Mutations in a minibinder against formylmethanofuran dehydrogenase subunit E

The target was subunit E of formylmethanofuran dehydrogenase from the Methanomada group of archaea. The site lay across two helices and their neighboring loops. One helix, near the N terminus, set lysines and an arginine around a leucine and an isoleucine, while the other offered a mostly nonpolar surface with a glutamate near one end.

Target sequence: MNIEIDTKPFLKYIRKIEKFTGFASPGSVIGTQMYMIAKKLLNFKEDEDIYVTCETSNCLPDAFQAICKSTIGNGKLSIYDTGKMAVTINKKGAPGETVKGVRIILDPNKTRDYPIIHKWYFNTEKVPAEKVIPELIKAGAKIYSWEYKDVKVPKNTKKVVKICKICKEPYIARNEYYVCPQCHNKKKEG

The binder was a helical minibinder of 89 residues, with this starting sequence: QSRFLKTRYLSYQLVVQMLGGGDPESQRLLREFEEILDAIERGESKDPAVRRRLKARLHRVRDEAAAAIDDPEDAEDVKEAFDEVERFI

Predicted complex (target, then binder):
Amino acid sequence: MNIEIDTKPFLKYIRKIEKFTGFASPGSVIGTQMYMIAKKLLNFKEDEDIYVTCETSNCLPDAFQAICKSTIGNGKLSIYDTGKMAVTINKKGAPGETVKGVRIILDPNKTRDYPIIHKWYFNTEKVPAEKVIPELIKAGAKIYSWEYKDVKVPKNTKKVVKICKICKEPYIARNEYYVCPQCHNKKKEG
Amino acid sequence: QSRFLKTRYLSYQLVVQMLGGGDPESQRLLREFEEILDAIERGESKDPAVRRRLKARLHRVRDEAAAAIDDPEDAEDVKEAFDEVERFI
Repeated sequence: MNIEIDTKPFLKYIRKIEKFTGFASPGSVIGTQMYMIAKKLLNFKEDEDIYVTCETSNCLPDAFQAICKSTIGNGKLSIYDTGKMAVTINKKGAPGETVKGVRIILDPNKTRDYPIIHKWYFNTEKVPAEKVIPELIKAGAKIYSWEYKDVKVPKNTKKVVKICKICKEPYIARNEYYVCPQCHNKKKEG
Repeated sequence: QSRFLKTRYLSYQLVVQMLGGGDPESQRLLREFEEILDAIERGESKDPAVRRRLKARLHRVRDEAAAAIDDPEDAEDVKEAFDEVERFI
């Protein structure tokens, strides 16, 4: 499938990110291009619920939260920090269901043909954002690779609130213990 | 510096996209916008008299460009792009 980044929608998405964060960054462009690629690959509509897993906390989460309704707070955006400039996107599914998703990564084998982008990506020297952004837009979808993958939709779990036996503060329990993660970590450090 | 150069690039691309360039009036407006951007980049707005004239020129070009755009949402996006550039005057 040949993917082209439509200029007018792309620029409107960048404007949304600018309003959300106060600026546009190279990560804003990358996140927007990944969103637009995923939209074509999964054929989802503008207002359709999508689920996003960012493999980095740097810049990509802001782009997706600004462009679509998928936020950390509503559970539709999550971070699984592998340090990679990559994202996995899937449509809504029932709890426990396996749905088709797509993983998109900024591919170093493809950025090699774009020296300014490649230098910025590998951080081999400081490259100003104003030089990287035009190159990212020129490259369009050509610098990304993607693969379809099965995504397991988490089963619903009941929220259980406990009172920590040490600090006496209420917390959402993730296990059978009665000591919150903060107090547990202090014990291990101490 | 870096923030203006990013704003300059993205704002110019947006205005080109929305205004087009197939007719002489659009081409004139784009040239005027580019001249204003060049003047800001060269630091000419440090002079208060030049700053005042650049702002007036920017507002005139903004209003003419927005008037040339049929879609109200697109016209508003163009106005916002000019207003972002104004922050650097």

All the structures and binding outcomes here came from a prediction model, and none was measured in an experiment.

In the starting model, binder helix 1 spanned the site, meeting the target around Glu130 and Ile133 at its beginning and around Lys8 and Leu11 at its end. From helix 4, the binder's Asp74, Asp77 and Glu80 made salt bridges to the target's basic helix. Each round mutated the best design so far, which I call the parent.

When Asp74 to Leu was introduced into the binder in round 1, predicted binding was greatly weakened. The aspartate had paired with both Lys8 and Lys12 of the target, and with leucine there the model could no longer place the binder reliably. The likely trouble was a hydrocarbon left facing positive charges that it could not compensate. The starting design remained the parent.

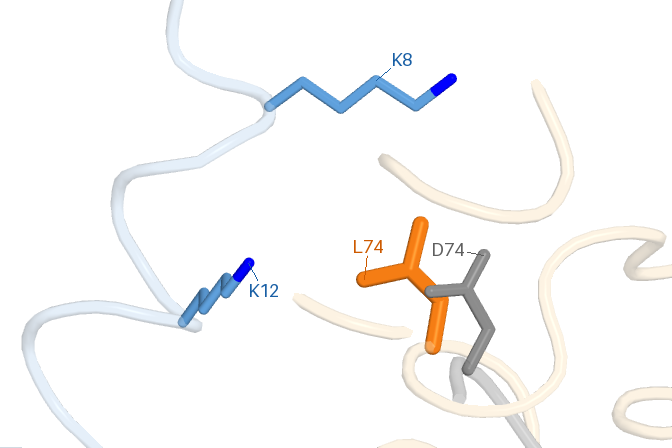
Binder Asp74 to Leu beside target Lys8 and Lys12, with the old side chain in gray, the new one in orange and target residues in blue. In every panel, a dashed line is a polar contact in that particular model; the text goes by what most predictions agree on, which may be fewer bonds.

In round 2, the Gln17 to Glu form of the binder was predicted to grip the target more tightly. This helix 1 residue rested against target Thr7, Lys8 and Leu11 both before and after, so the contacts did not explain the gain. Glutamate has nearly the shape of glutamine, and its charge plausibly suited the lysine-rich surroundings, although no new salt bridge appeared. This variant became the parent.

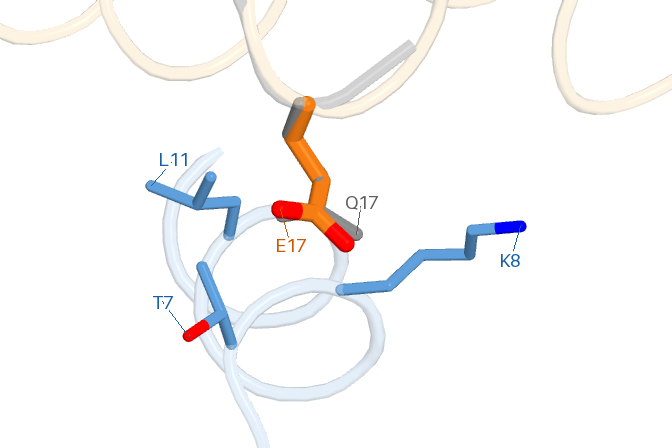
Binder Gln17 to Glu, with target Thr7, Lys8 and Leu11.

The round 3 variant, Ser2 to Asn with Asp74 to Gln, was expected to lose a great deal of affinity. In the parent, Ser2 had made a hydrogen bond to target Glu130 while Asp74 held target Lys8 and Lys12. The variant gave no trustworthy complex and was dropped. Losing the charge at position 74 would fit round 1, but the asparagine could also have contributed.

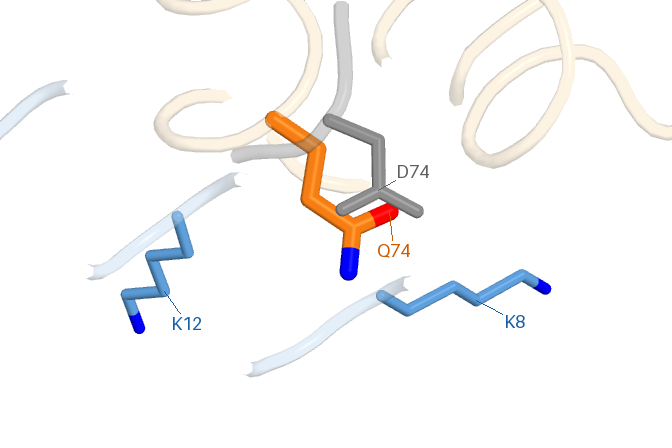
Binder Asp74 to Gln, with target Lys8 and Lys12.

Round 4 paired Lys6 to Leu with Met18 to Glu, and the mutant honestly looked like a large step backward in the prediction. Lys6 had hydrogen bonded to the backbone of target Ala24 and lain along Ala129, Glu130 and Ile133, while Met18 had leaned on target Lys8 and Lys12. With no dependable pose to inspect, I could not tell which mutation did the damage. Neither was kept.

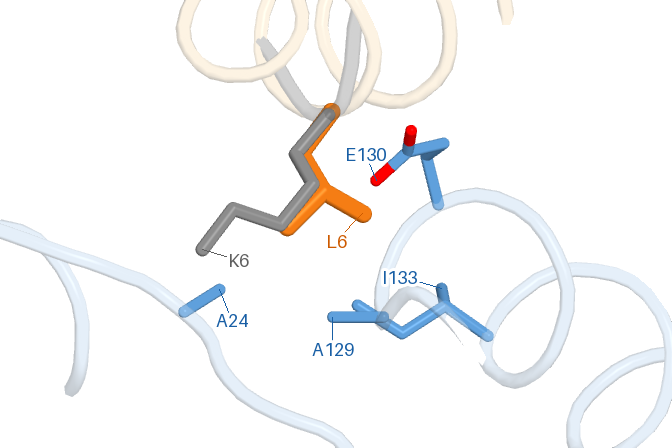
Binder Lys6 to Leu, overlaid on the parent's pose, with target Ala24, Ala129, Glu130 and Ile133.

When Ser2 to Tyr went into the parent in round 5, computed binding fell sharply. The serine's hydroxyl had bonded to target Glu130, and the tyrosine variant found no convincing position on the target. Tyrosine also carries a hydroxyl, but at the far end of a bulky ring, probably too far out to make the same bond. Ser2 stayed.

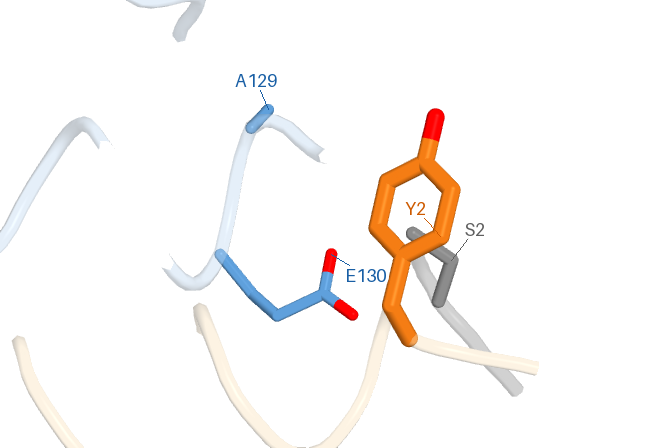
Binder Ser2 to Tyr, with target Ala129 and Glu130.

In round 6, the form with Leu10 to Tyr and Glu73 to Gln was predicted to hold the target less tightly. Leu10, on helix 1, had touched target Ile14. The tyrosine kept that contact, reached Ala24, Val29 and Ile133, and hydrogen bonded to the Ala24 backbone. Binder Tyr9 also picked up target Ile133. However, binder Glu17 came off target Leu11, and position 73 on helix 4 lost its glancing contact with target Lys12. The ring may have shifted helix 1, or the lost charge may have mattered. Despite the added contacts, both mutations were discarded.

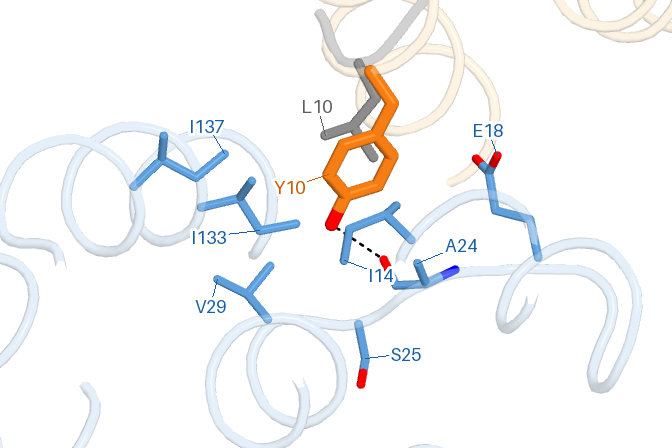
Binder Leu10 to Tyr, among target residues including Ile14, Ala24, Val29 and Ile133.

The round 7 variant, Leu14 to Met with Glu84 to Gln, gained predicted affinity. On helix 1, Leu14 had contacted target Leu11 and Arg15, whereas the methionine met only Leu11. Position 84, on helix 4, just grazed target Arg15 in either form. These contacts offered no clear explanation, and neither mutation was tried alone. Both passed into the new parent.

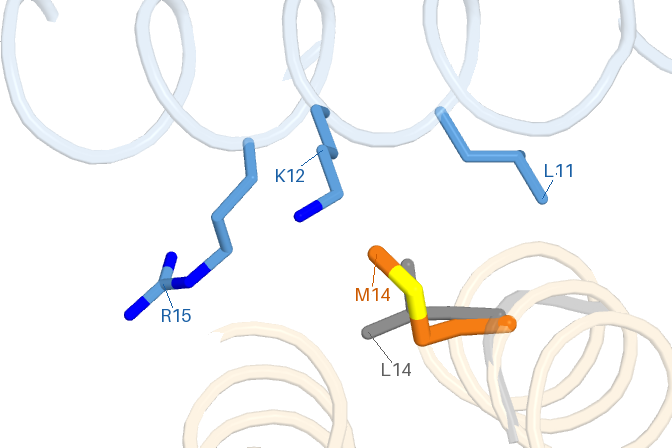
Binder Leu14 to Met, with target Leu11, Lys12 and Arg15.

In round 8, Ser2 to Tyr together with Gln13 to Ile looked like a serious setback for modelled binding. The parent had used Ser2 to bond to target Glu130 and Gln13 to cover target Leu11, and the mutant could not be positioned with any certainty. The tyrosine alone had been enough to do this in an earlier parent, so the result said little about isoleucine at position 13. The parent stood.

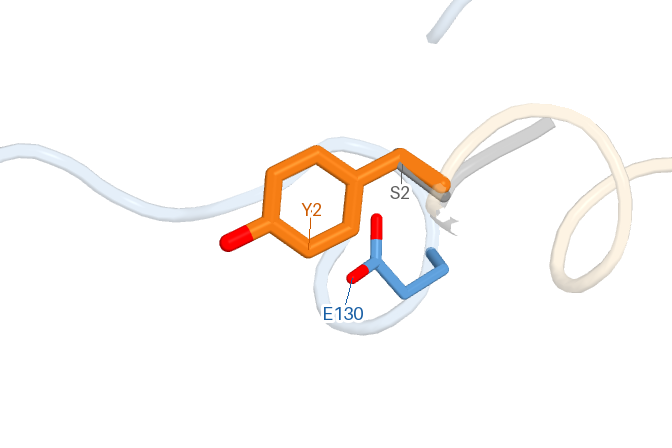
Binder Ser2 to Tyr, overlaid on the parent's pose, with target Glu130.

When Val16 to Lys and Asp77 to Phe were introduced in round 9, predicted binding improved. Asp77 had formed a salt bridge with target Lys12. The phenylalanine instead lay against Leu11, Lys12 and Arg15, and its backbone hydrogen bonded to Arg15. Binder Met14 now reached target Ile14 and Arg15, though binder Lys6 lost its bond to target Ala24 and binder Met18 left target Lys12.

Lysine and arginine have long nonpolar stems, which together with a leucine can make a good bed for an aromatic ring. That made Phe77 the likelier cause, since position 16 had no lasting target contact in either form, but the two mutations were never separated. Both were carried forward.

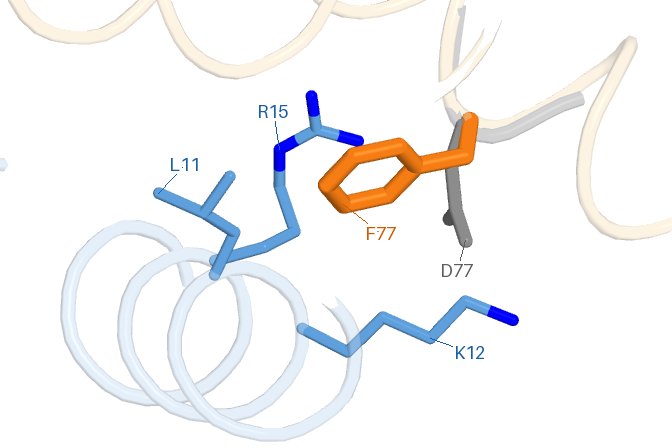
Binder Asp77 to Phe, with target Leu11, Lys12 and Arg15.

In round 10, the Tyr9 to Leu form was computed to grip far less tightly. The tyrosine had rested on target Pro134, and the leucine touched both Ile133 and Pro134. Across the interface, binder Met14 lost target Ile14 and binder Phe77 lost its backbone bond to target Arg15, while binder Gln84 settled against that arginine. I inferred that the tyrosine helped seat the whole binder in a way that a shorter, branched side chain could not. Tyr9 was retained.

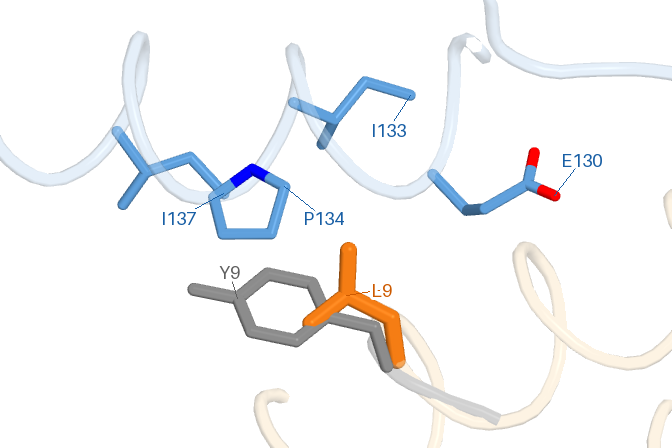
Binder Tyr9 to Leu, with target Glu130, Ile133, Pro134 and Ile137.

The Asp74 to Glu variant of round 11 was predicted to lose affinity. Aspartate had bridged target Lys8 and Lys12, but glutamate paired only with Lys8. The charge was the same, so in this parent the extra methylene probably left the carboxylate less well placed. The mutation was set aside.

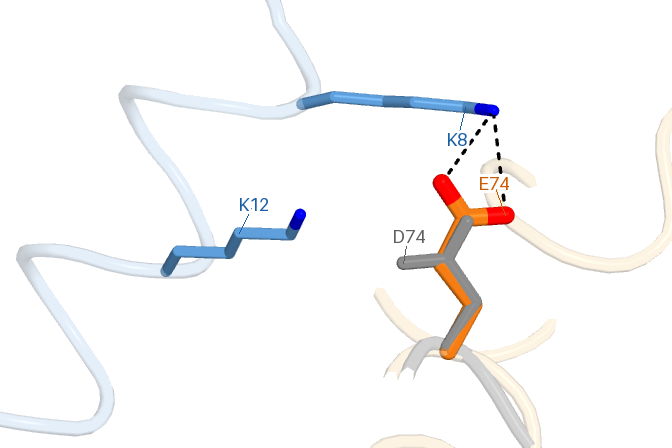
Binder Asp74 to Glu, with target Lys8 and Lys12.

Round 12 combined Glu17 to Leu with Phe77 to Gln, and frankly the prediction looked far worse. Glu17 had sat against target Thr7, Lys8 and Leu11, and Phe77 against Leu11, Lys12 and Arg15. No reliable complex emerged for the mutant, and it was dropped. Removing both an acid and a ring from the face meeting the basic helix was presumably costly, though their shares could not be told apart.

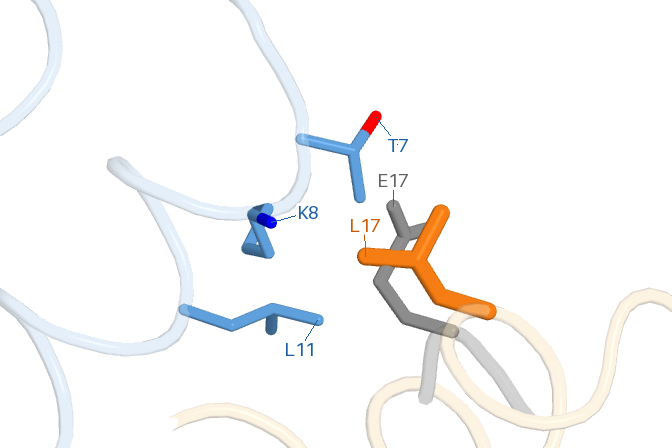
Binder Glu17 to Leu, with target Thr7, Lys8 and Leu11.

When His59 to Ala was introduced in round 13, predicted binding was essentially unchanged. This position lay on binder helix 3, and neither side chain made a persistent contact with the target, which probably explained the indifference. The parent kept its histidine.

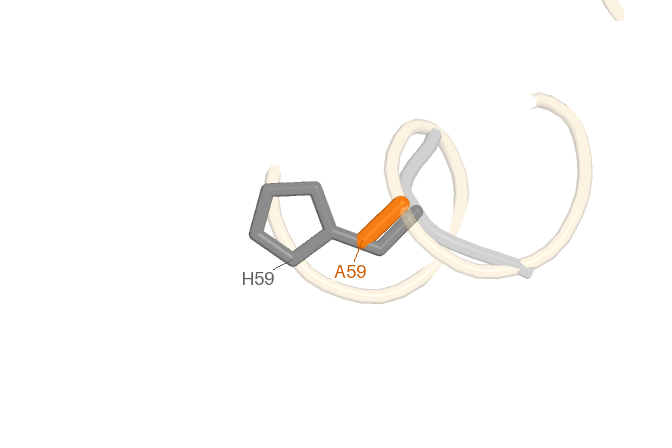
Binder His59 to Ala, with no target residue near enough to be drawn.

In round 14, the form with Leu5 to Trp and Glu17 to Met had a much looser predicted grip. Leu5 had touched target Glu130, and the tryptophan added Ala129. Close by, binder Ser2 lost its hydrogen bond to Glu130, and binder Lys6 left target Ala129 and Glu130 while regaining the Ala24 backbone. Met17 kept the glutamate's contacts with target Thr7, Lys8 and Leu11, but lacked its charge. Crowding by the indole and loss of the acid were both plausible causes. Neither mutation went forward.

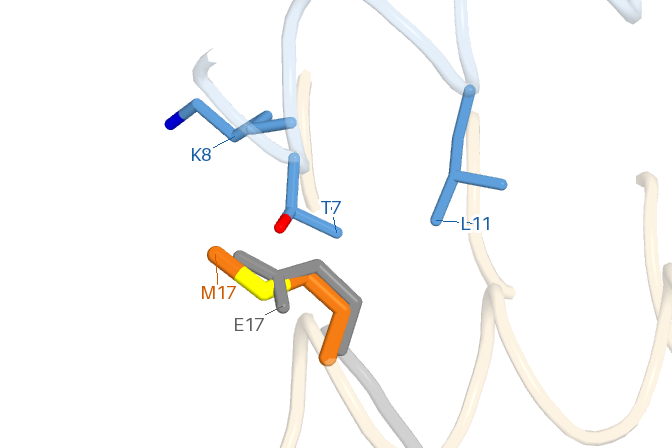
Binder Glu17 to Met, with target Thr7, Lys8 and Leu11.

The Lys6 to Val variant of round 15 was expected to gain affinity. Valine met the same target residues as lysine had, Ala129, Glu130 and Ile133, and this parent had no bond to Ala24 left to lose. Binder Arg3 came to rest on target Phe23, while binder Leu10 drew away from target Ile14. A compact nonpolar side chain may have let the start of helix 1 settle more comfortably. Leucine here had fared badly in round 4, but it was larger and had come with a second mutation in a different parent. The valine variant became the parent.

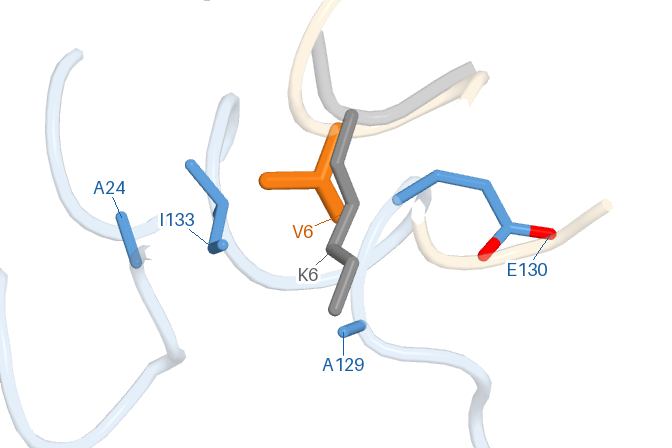
Binder Lys6 to Val, with target Ala24, Ala129, Glu130 and Ile133.

In round 16, the mutant with Leu5 to Val and Tyr9 to Phe looked like a step backward in the model. Binder position 5 still touched target Glu130, and position 9 still touched Ile133 and Pro134, so the contacts left the loss unexplained. Either the shorter side chain or the missing hydroxyl could have been responsible. The parent was unchanged.

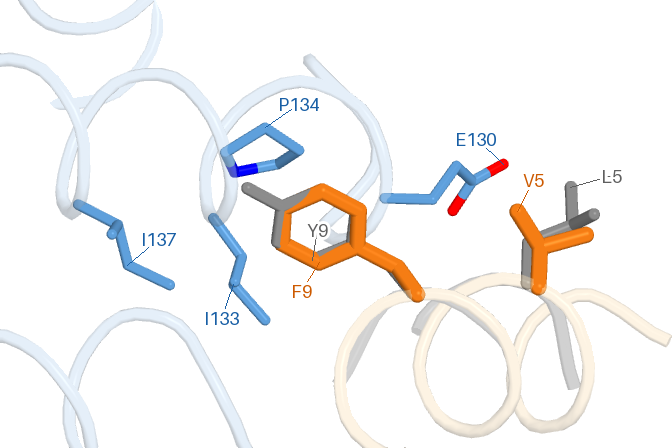
Binder Tyr9 to Phe and Leu5 to Val, with target Glu130, Ile133, Pro134 and Ile137.

When Asp74 to Glu was introduced into this later parent in round 17, predicted binding stayed about the same. Glutamate again kept the salt bridge to target Lys8 and gave up the one to Lys12, but this time it also lay against Lys8. That packing may have offset the cost seen in round 11. Asp74 remained.

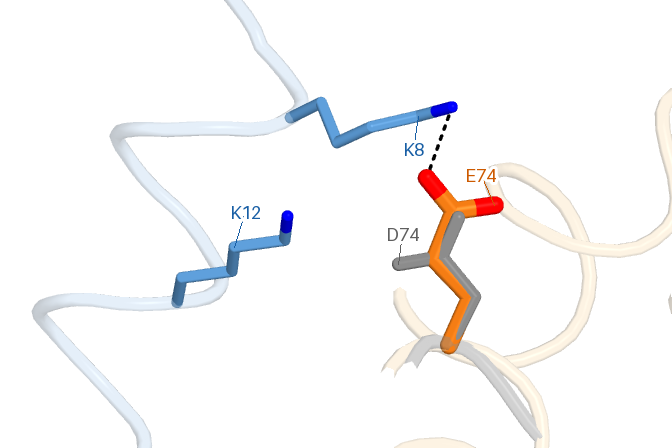
Binder Asp74 to Glu, beside target Lys8 and Lys12.

The best design overall was the one from round 15, which was predicted to bind far better than the start and had a confidently modelled interface. It carried Lys6 to Val, Leu14 to Met, Val16 to Lys, Gln17 to Glu, Asp77 to Phe and Glu84 to Gln.

Final sequence: QSRFLVTRYLSYQMVKEMLGGGDPESQRLLREFEEILDAIERGESKDPAVRRRLKARLHRVRDEAAAAIDDPEDAEFVKEAFDQVERFI

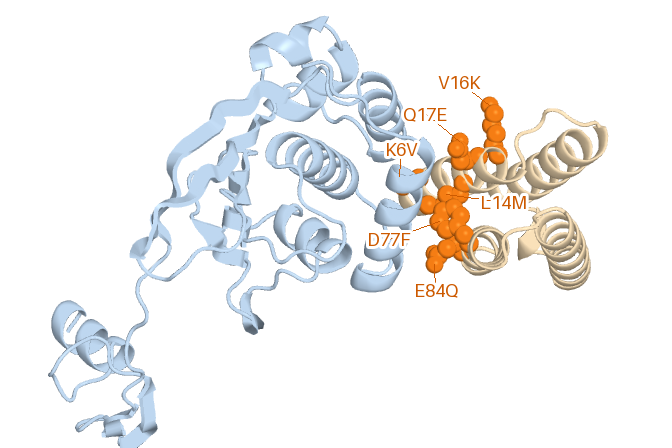
The final complex, with the target in pale blue, the binder in pale orange and the side chains that differ from the start as orange spheres.

Against the target's basic helix, the predictions favored acids arranged around a nonpolar center. Binder position 74 did best with an acid, aspartate reaching both target Lys8 and Lys12, and position 17 preferred glutamate to glutamine. Binder Glu80 paired with target Arg15 and Lys19, though it was never varied. In the center, binder Gln13, Met14 and Phe77 covered target Leu11, with binder Met18 alongside on target Lys8. Met14 and Phe77 each arrived with a second mutation, so their individual value was less certain.

Against the other helix, the predictions favored a small hydrogen bond donor, serine, at binder position 2 for target Glu130, a compact valine at position 6, and tyrosine at position 9 over target Ile133 and Pro134, with leucine retained at position 5. The clearest things to avoid were a bulky ring at position 2, leucine in place of the ring at position 9, and a hydrophobic residue at position 74. Large aromatics at positions 5 and 10 were also suspect, although tried only in pairs: each touched more of the target, yet its neighbors lost contacts and predicted binding fell.